# Substitutions in a minibinder against a Streptomyces NUDIX domain protein

The surface that the binder covered on this NUDIX domain-containing protein from Streptomyces was made mostly of β-strands. It offered backbone edges for pairing, along with aliphatic and aromatic side chains interspersed with charged ones.

Target sequence: METTHRPAARVICLDAAQRLLLLRWRDPFDGTWLWEPPGGGIEPGETPLAAARRELGEETGLDPAAVPDQSVPVDRDVQWNSKRYIGTEHFFVARFADE

Starting binder, 87 residues: MKLIKLDELLEFLEDYDVTVYADDGKIILRIDRDDDDDDSTLAQAEFTENGVKVIVDEPIEEDEDGSIKISAAMLAIIVYLIKKGII

The predicted pose of the binder on its target:
């Protein structure tokens, strides 16, 4: 099984009703769907904050400026698409007062 | 895209054996299947002062009523964020 180092950024999006935003990602190997907060891989030369803001805007259209520069590192070792992804995922929290 | 209440998401944990314990000065949260013939570990996460180290990260299969399939490790991460007062 191929192993890839993949640092990532993810954004926990909460609204005023304490609802978490989830997106779904299809595993192309087995066709199953995995639901996770918005996010994705950090590109070379990109900070975790910049990646979090970029991915949020790209995936949801929500305001990237809602993501503050404060995150929680999570070391993961994940199998997806018959591959192994190892790396730190940086979890940011963005709060939205409007529903 | 889906919005889910945190309380509703955490209710998924009611279907599993959730254990929190200290080991070698570290806090461990472990999520195991709660089945008569399957008690395999789905997530094992080490909670640290600054973050989470996921040791076991197995996917969760949702039944037909759940349009959400989320990893047990993601549930553990959300528990950490709540315990830290971050969310």
């Amino acid at each position: 099984m191929e192993t890839t180092h993949r640092p990532a950024a993810r954004v926990i999006c909460l609204d005023a009703a304490q609802r978490l935003l989830l997106l779904r990602w299809r595993d192309p190997f087995d066709g199953t769907w995995l639901w996770e907060p918005p996010g994705g891989g950090i590109e070379p030369g990109e900070t975790p904050l910049a990646a979090a803001r970029r991915e949020l805007g790209e995936e949801t259209g929500l305001d990237p400026a809602a993501v503050p520069d404060q995150s929680v590192p999570v070391d993961r070792d994940v199998q997806w698409n018959s591959k192994r992804y190892i790396g730190t995922e940086h979890f940011f929290v963005a709060r939205f007062a409007d529903e | 895209m889906k919005l889910i209440k945190l309380d509703e998401l955490l209710e998924f944990l009611e279907d599993y054996d959730v254990t929190v314990y200290a080991d070698d000065g570290k806090i461990i949260l472990r999520i195991d299947r709660d089945d008569d013939d399957d008690d395999s570990t789905l997530a094992q996460a080490e909670f640290t002062e600054n973050g989470v180290k996921v040791i076991v990260d197995e996917p969760i299969e949702e039944d037909e009523d759940g349009s959400i399939k989320i990893s047990a490790a993601m549930l553990a991460i959300i528990v950490y964020l709540i315990k830290k007062g971050i969310i």

The binder's first strand paired with target L20 and L22, its fifth with P73 and D75, and its sixth with W35. Its second helix lay against target V72, V74 and F91.

All structures and effects on binding came from a prediction model, so they are plausible estimates rather than measurements. Each mutant was built from, and compared with, the best design so far, called the reference. Substitutions always refer to the binder.

## V54A and I77P

The modelled interface deteriorated sharply with V54A and I77P. A54 kept its backbone pairing with target D75 but no longer packed against R76. P77 still touched target V74 and F91, although binder M74 lost contact with F91. Proline lacks an amide hydrogen and may have disturbed the second helix.

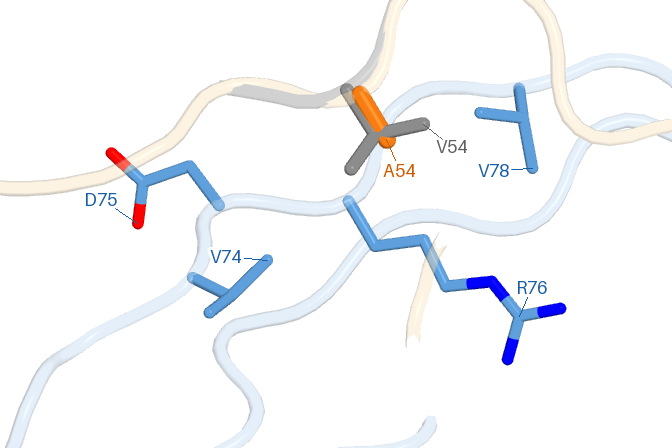
V54A is shown near target V74, D75, R76 and V78, with the old side chain gray, the new one orange and target residues blue. The close-ups each come from a single predicted structure, whose polar contacts are dashed; the text goes by what most predictions agree on, which may be fewer bonds.

## I55T and M74Y

The mutant carrying I55T and M74Y was superior by the score. Y74 preserved methionine's packing against target E36, P37 and F91 and added a hydrogen bond to E89. A ring tipped with a hydroxyl plausibly suited this partly polar site. T55 only grazed target D77 and V78, but its contribution could not be separated. This mutant became the reference.

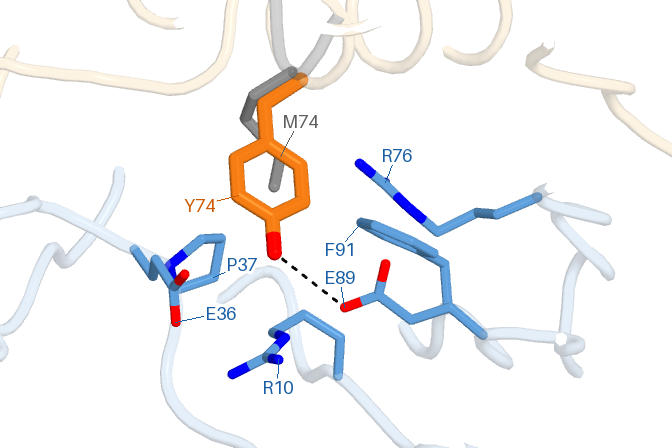
M74Y is shown with target R10, E36, P37, R76, E89 and F91.

## G51Y and I77F

Together, G51Y and I77F were expected to hurt binding severely. Y51, like the glycine, made only marginal contact. F77 reached target V72 in addition to V74 and F91, while binder Y80 and L81 both lost their hold on V72. The larger ring may have displaced its helical neighbours.

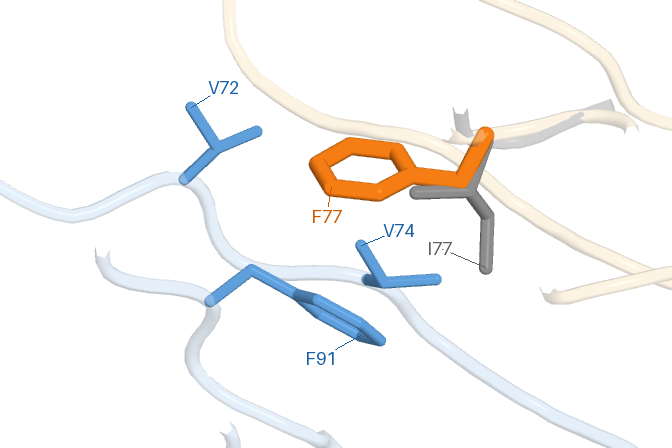
I77F is shown with target V72, V74 and F91.

## L6F, D57A and I77D

Combining L6F, D57A and I77D gave a far inferior score. The model could not place the binder reliably, so the new contacts were unknown. In the reference, L6 packed against target L14 and L20, D57 formed a salt bridge with R76, and I77 lay on V74 and F91. Putting a carboxylate on that last hydrophobic patch was one plausible cost.

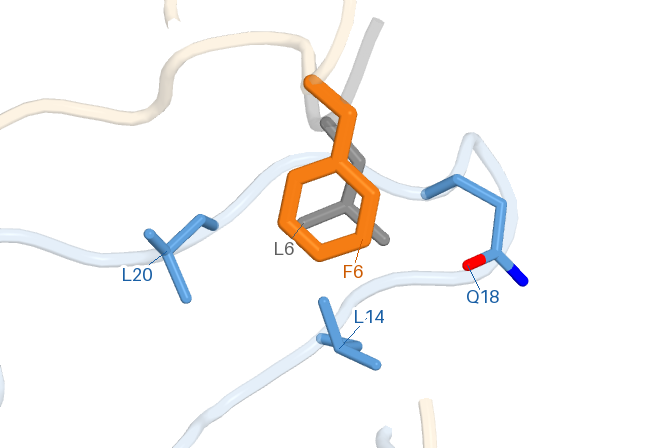
L6F is shown with target L14, Q18 and L20.

## K2R, L3E and L81A

With K2R, L3E and L81A, the modelled interface deteriorated greatly. R2 kept the lysine's contacts with target L22 and W35. E3 gained a salt bridge to target R19, but gave up packing on L21 and sat near the like charges of D15 and E99. A81 no longer reached target V72, and binder D57 lost its salt bridge. The new ion pair apparently could not offset these costs.

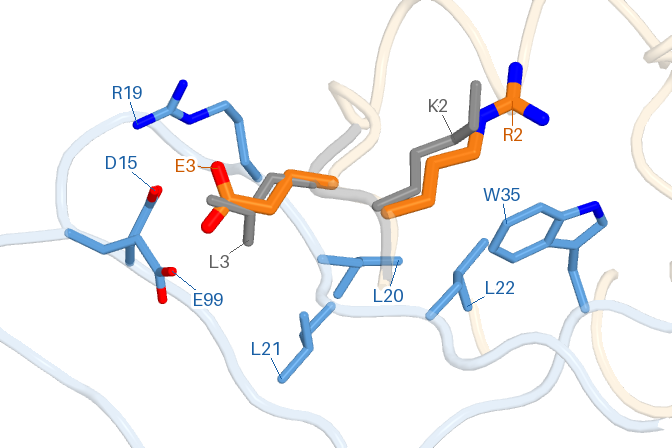
L3E and K2R are shown with target D15, R19, L20, L21, L22, W35 and E99.

## K2P and K69I

K2P with K69I was expected to hurt considerably. P2 retained its contacts with target L22 and W35. K69 had made a salt bridge to target D30, a hydrogen bond to T32 and a packing contact with L34, whereas I69 kept only the backbone bond to W35. Binder L6, I70 and L81 also lost packing, suggesting a wider loosening.

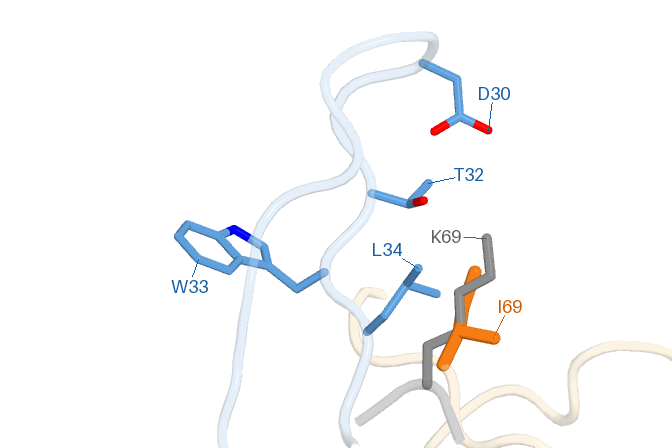
K69I is shown with target D30, T32, W33 and L34.

## L6V, V52I and I77M

Although chemically conservative, L6V, V52I and I77M produced a much inferior mutant by the score. I52 and M77 kept their predecessors' target partners. V6 maintained the backbone bond to target Q18 but fell short of L14 and L20, the clearest visible loss.

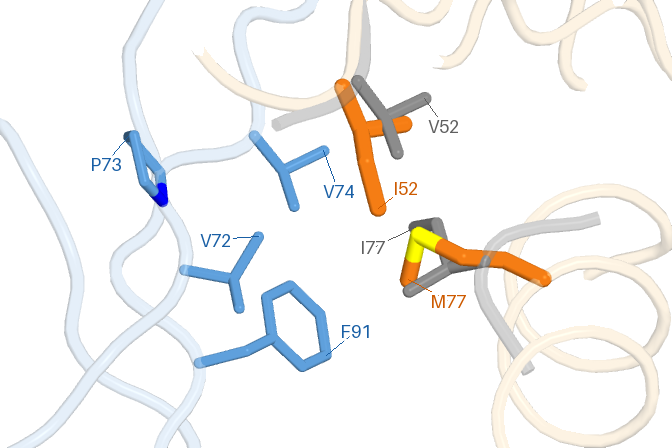
V52I and I77M are shown with target V72, P73, V74 and F91.

## K5E, L6A and K69Y

The modelled interface deteriorated markedly under K5E, L6A and K69Y. E5 still lay against target R19, but A6 lost the packing on L14 and L20. Y69 touched target L34 while making none of the lysine's polar bonds, including the backbone bond to W35. The binder shifted, perhaps because two separate anchors had weakened.

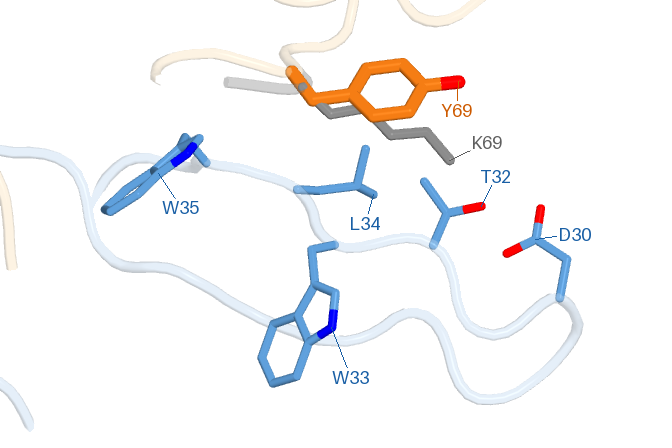
K69Y is shown with target D30, T32, W33, L34 and W35.

## K5R, E58R and K83L

The modelled interface improved with K5R, E58R and K83L. R5 kept the packing on target R19 and added a hydrogen bond to the backbone of A17, a natural role for arginine's long, donor-rich side chain. R58 only brushed target W80, as the glutamate had, and position 83 still had no persistent contact. The new bond was a possible explanation, though it was not tested alone. All three substitutions passed into the new reference.

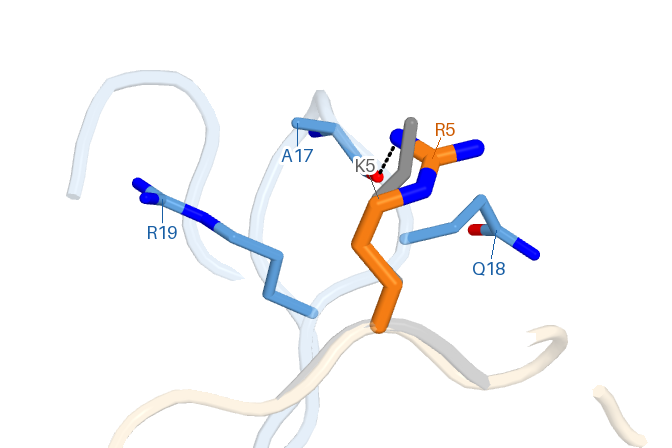
K5R is shown with target A17, Q18 and R19.

## K2I and R5I

The pair K2I and R5I proved far inferior by the score. I2 preserved the contacts with target L22 and W35. I5 still packed on target R19, but its hydrocarbon side chain could not bond to A17. Farther away, binder Y74 lost its hydrogen bond to target E89, and binder I70 and L81 lost packing.

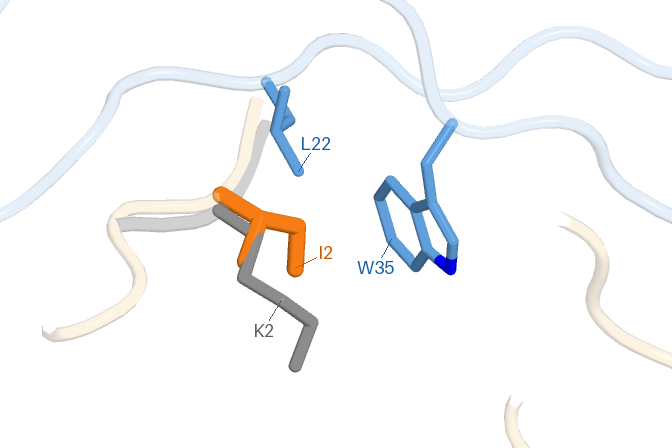
K2I is shown with target L22 and W35.

## V54L, G66E and I68L

V54L, G66E and I68L were expected to hurt binding substantially. L54 and L68 kept their target partners, including R76 and W35 respectively, and E66 made no lasting contact. Nevertheless, the binder moved: its V52 separated from target P73 and V74, and its D57 from R76. Replacing a flexible loop glycine may have altered the approach to the sixth strand.

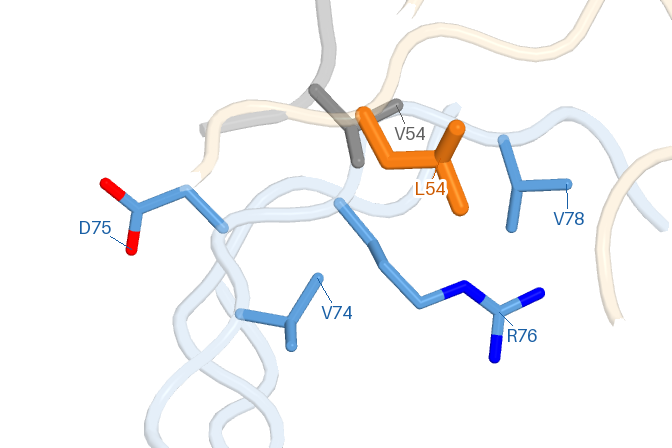
V54L is shown with target V74, D75, R76 and V78.

## K69I and I77V

Substituting K69I and I77V made the modelled interface deteriorate. K69 in this reference formed salt bridges with both target D27 and D30, besides contacting T32, L34 and W35. I69 merely grazed W35. Since V77 still packed on target V74 and F91, the visible losses centred on the lysine.

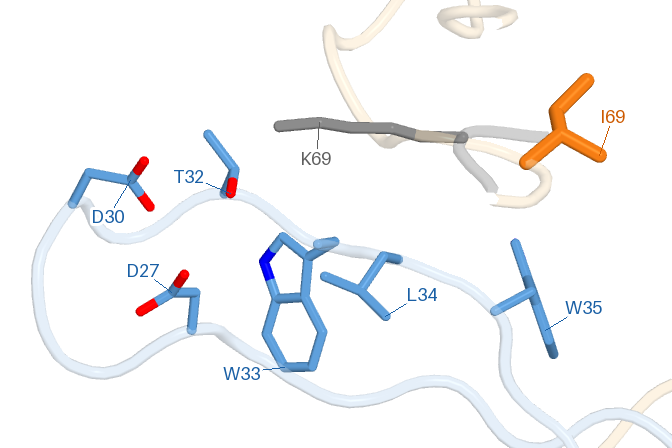
K69I is shown with target D27, D30, T32, W33, L34 and W35.

## L6Q, I70A and I87K

A greatly inferior score followed L6Q, I70A and I87K. Q6 lay against target Q18 instead of L14 and L20, A70 lost L22, and K87 left L14 and V93. The binder also changed position. Stripping hydrophobic cover from several sites at once was the likely cause.

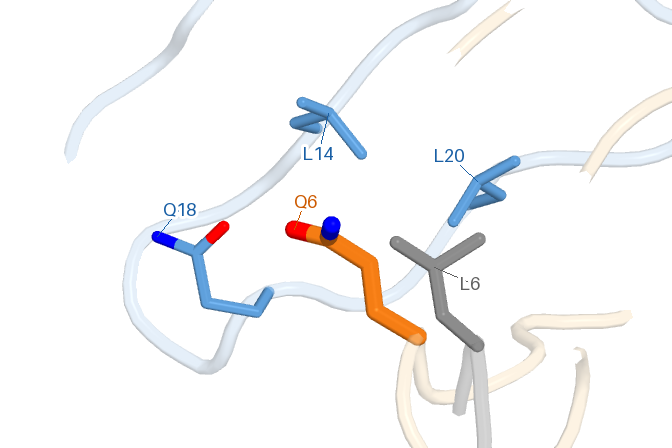
L6Q is shown with target L14, Q18 and L20.

## I31L and I77V

I31L combined with I77V was expected to hurt badly. Position 31 had no stable target contact before or after, and V77 kept target V74 and F91, so local contacts did not explain the result. Binder M1 and I70 lost packing and Y74 lost its bond to target E89, possibly through a subtle change in the binder's fold.

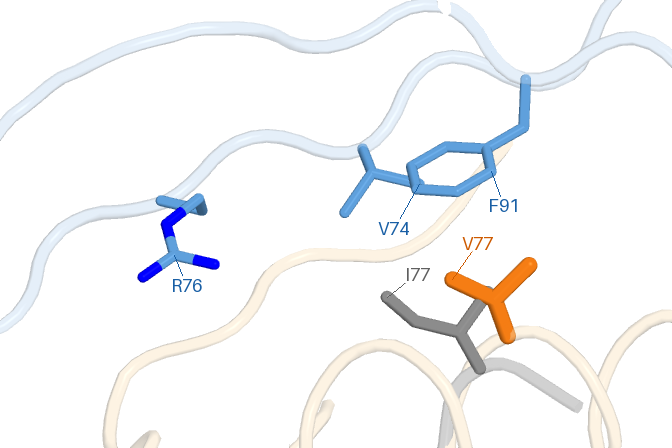
I77V is shown with target V74, R76 and F91.

## N50D, I68V and K69N

The mutant with N50D, I68V and K69N was inferior by the score. D50 stayed at the margin near target V72 and P73, and V68 still packed on W35. N69 bonded to the backbone of target W33 and W35 but lost the contacts with D27, D30, T32 and L34. A short, neutral amide seemed a poor replacement for a long cation.

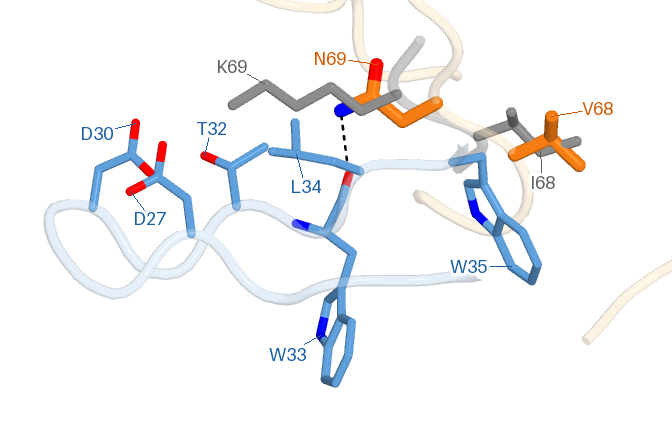
K69N and I68V are shown with target D27, D30, T32, W33, L34 and W35.

## V54L and I68L

With V54L and I68L alone, the modelled interface deteriorated. L54 added packing on target V74 and L68 on L22, but binder I70 lost L22 and binder K69 lost its salt bridge to D30. The leucines may have gained contacts at their neighbours' expense. The decline was smaller than when G66E accompanied them, suggesting that G66E carried its own cost in that combination.

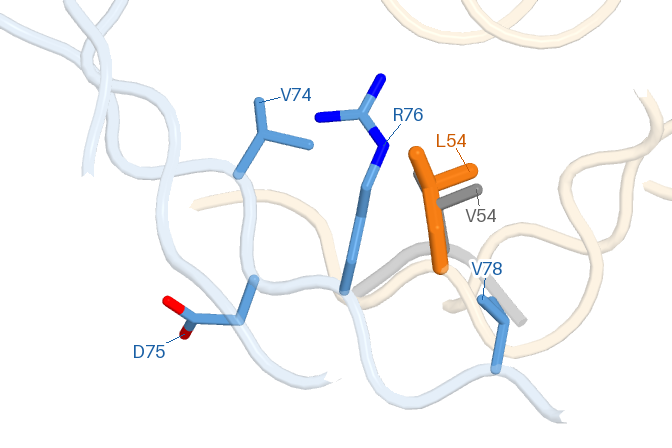
V54L is shown with target V74, D75, R76 and V78.

## I4R, R58I and I70V

The substitutions I4R, R58I and I70V were expected to hurt greatly. R4 kept the backbone bond to target L20 and the packing on L22, but brought a charge to a hydrophobic site. V70 no longer reached target L22, and I58 lost the faint contact with W80. The hydrogen bonds from binder K69 and Y74 to target T32 and E89 also disappeared.

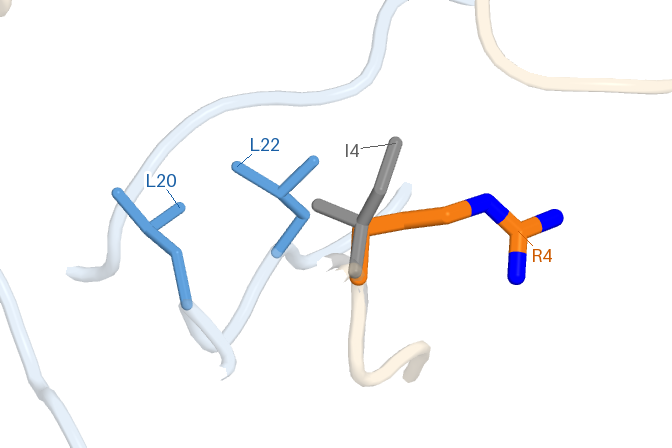
I4R is shown with target L20 and L22.

## The final design

The best design combined I55T and M74Y with K5R, E58R and K83L. It was superior to the start by the score, and its interface was predicted with confidence. In its model, Y74 hydrogen-bonded to target R10 as well as E89.

Final sequence: MKLIRLDELLEFLEDYDVTVYADDGKIILRIDRDDDDDDSTLAQAEFTENGVKVTVDRPIEEDEDGSIKISAAYLAIIVYLILKGII

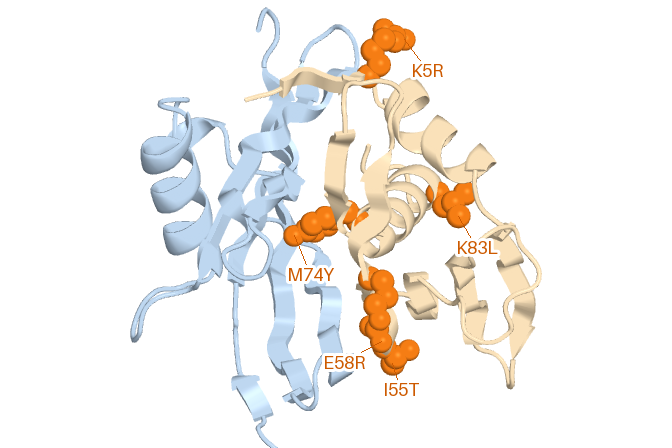
The final complex is shown with the target pale blue, the binder pale orange and side chains that differ from the start as orange spheres.

## What the target wants from a binder

Because every mutant carried several substitutions, preferences at single positions remained inferences. The predictions favored backbone pairing through binder positions 2, 4, 6, 52, 54 and 69, supported by closely fitting aliphatic side chains. These included L6 on target L14 and L20, I4 and I70 on L22, V54 on R76, I68 on W35, I77 on V74 and F91, L81 on V72, and I87 on L14 and V93.

Around this packing, they favored polar groups with specific partners: binder K69 for target D27, D30 and T32, Y74 for E89 and R10, R5 for the A17 backbone, and D57 for R76.

They disfavored mutants that shortened or charged the hydrophobic anchors, placed an acid at position 3, or replaced G66. Every mutant that altered L6, K69 or I77 was inferior by the score, even when the replacement was chemically similar.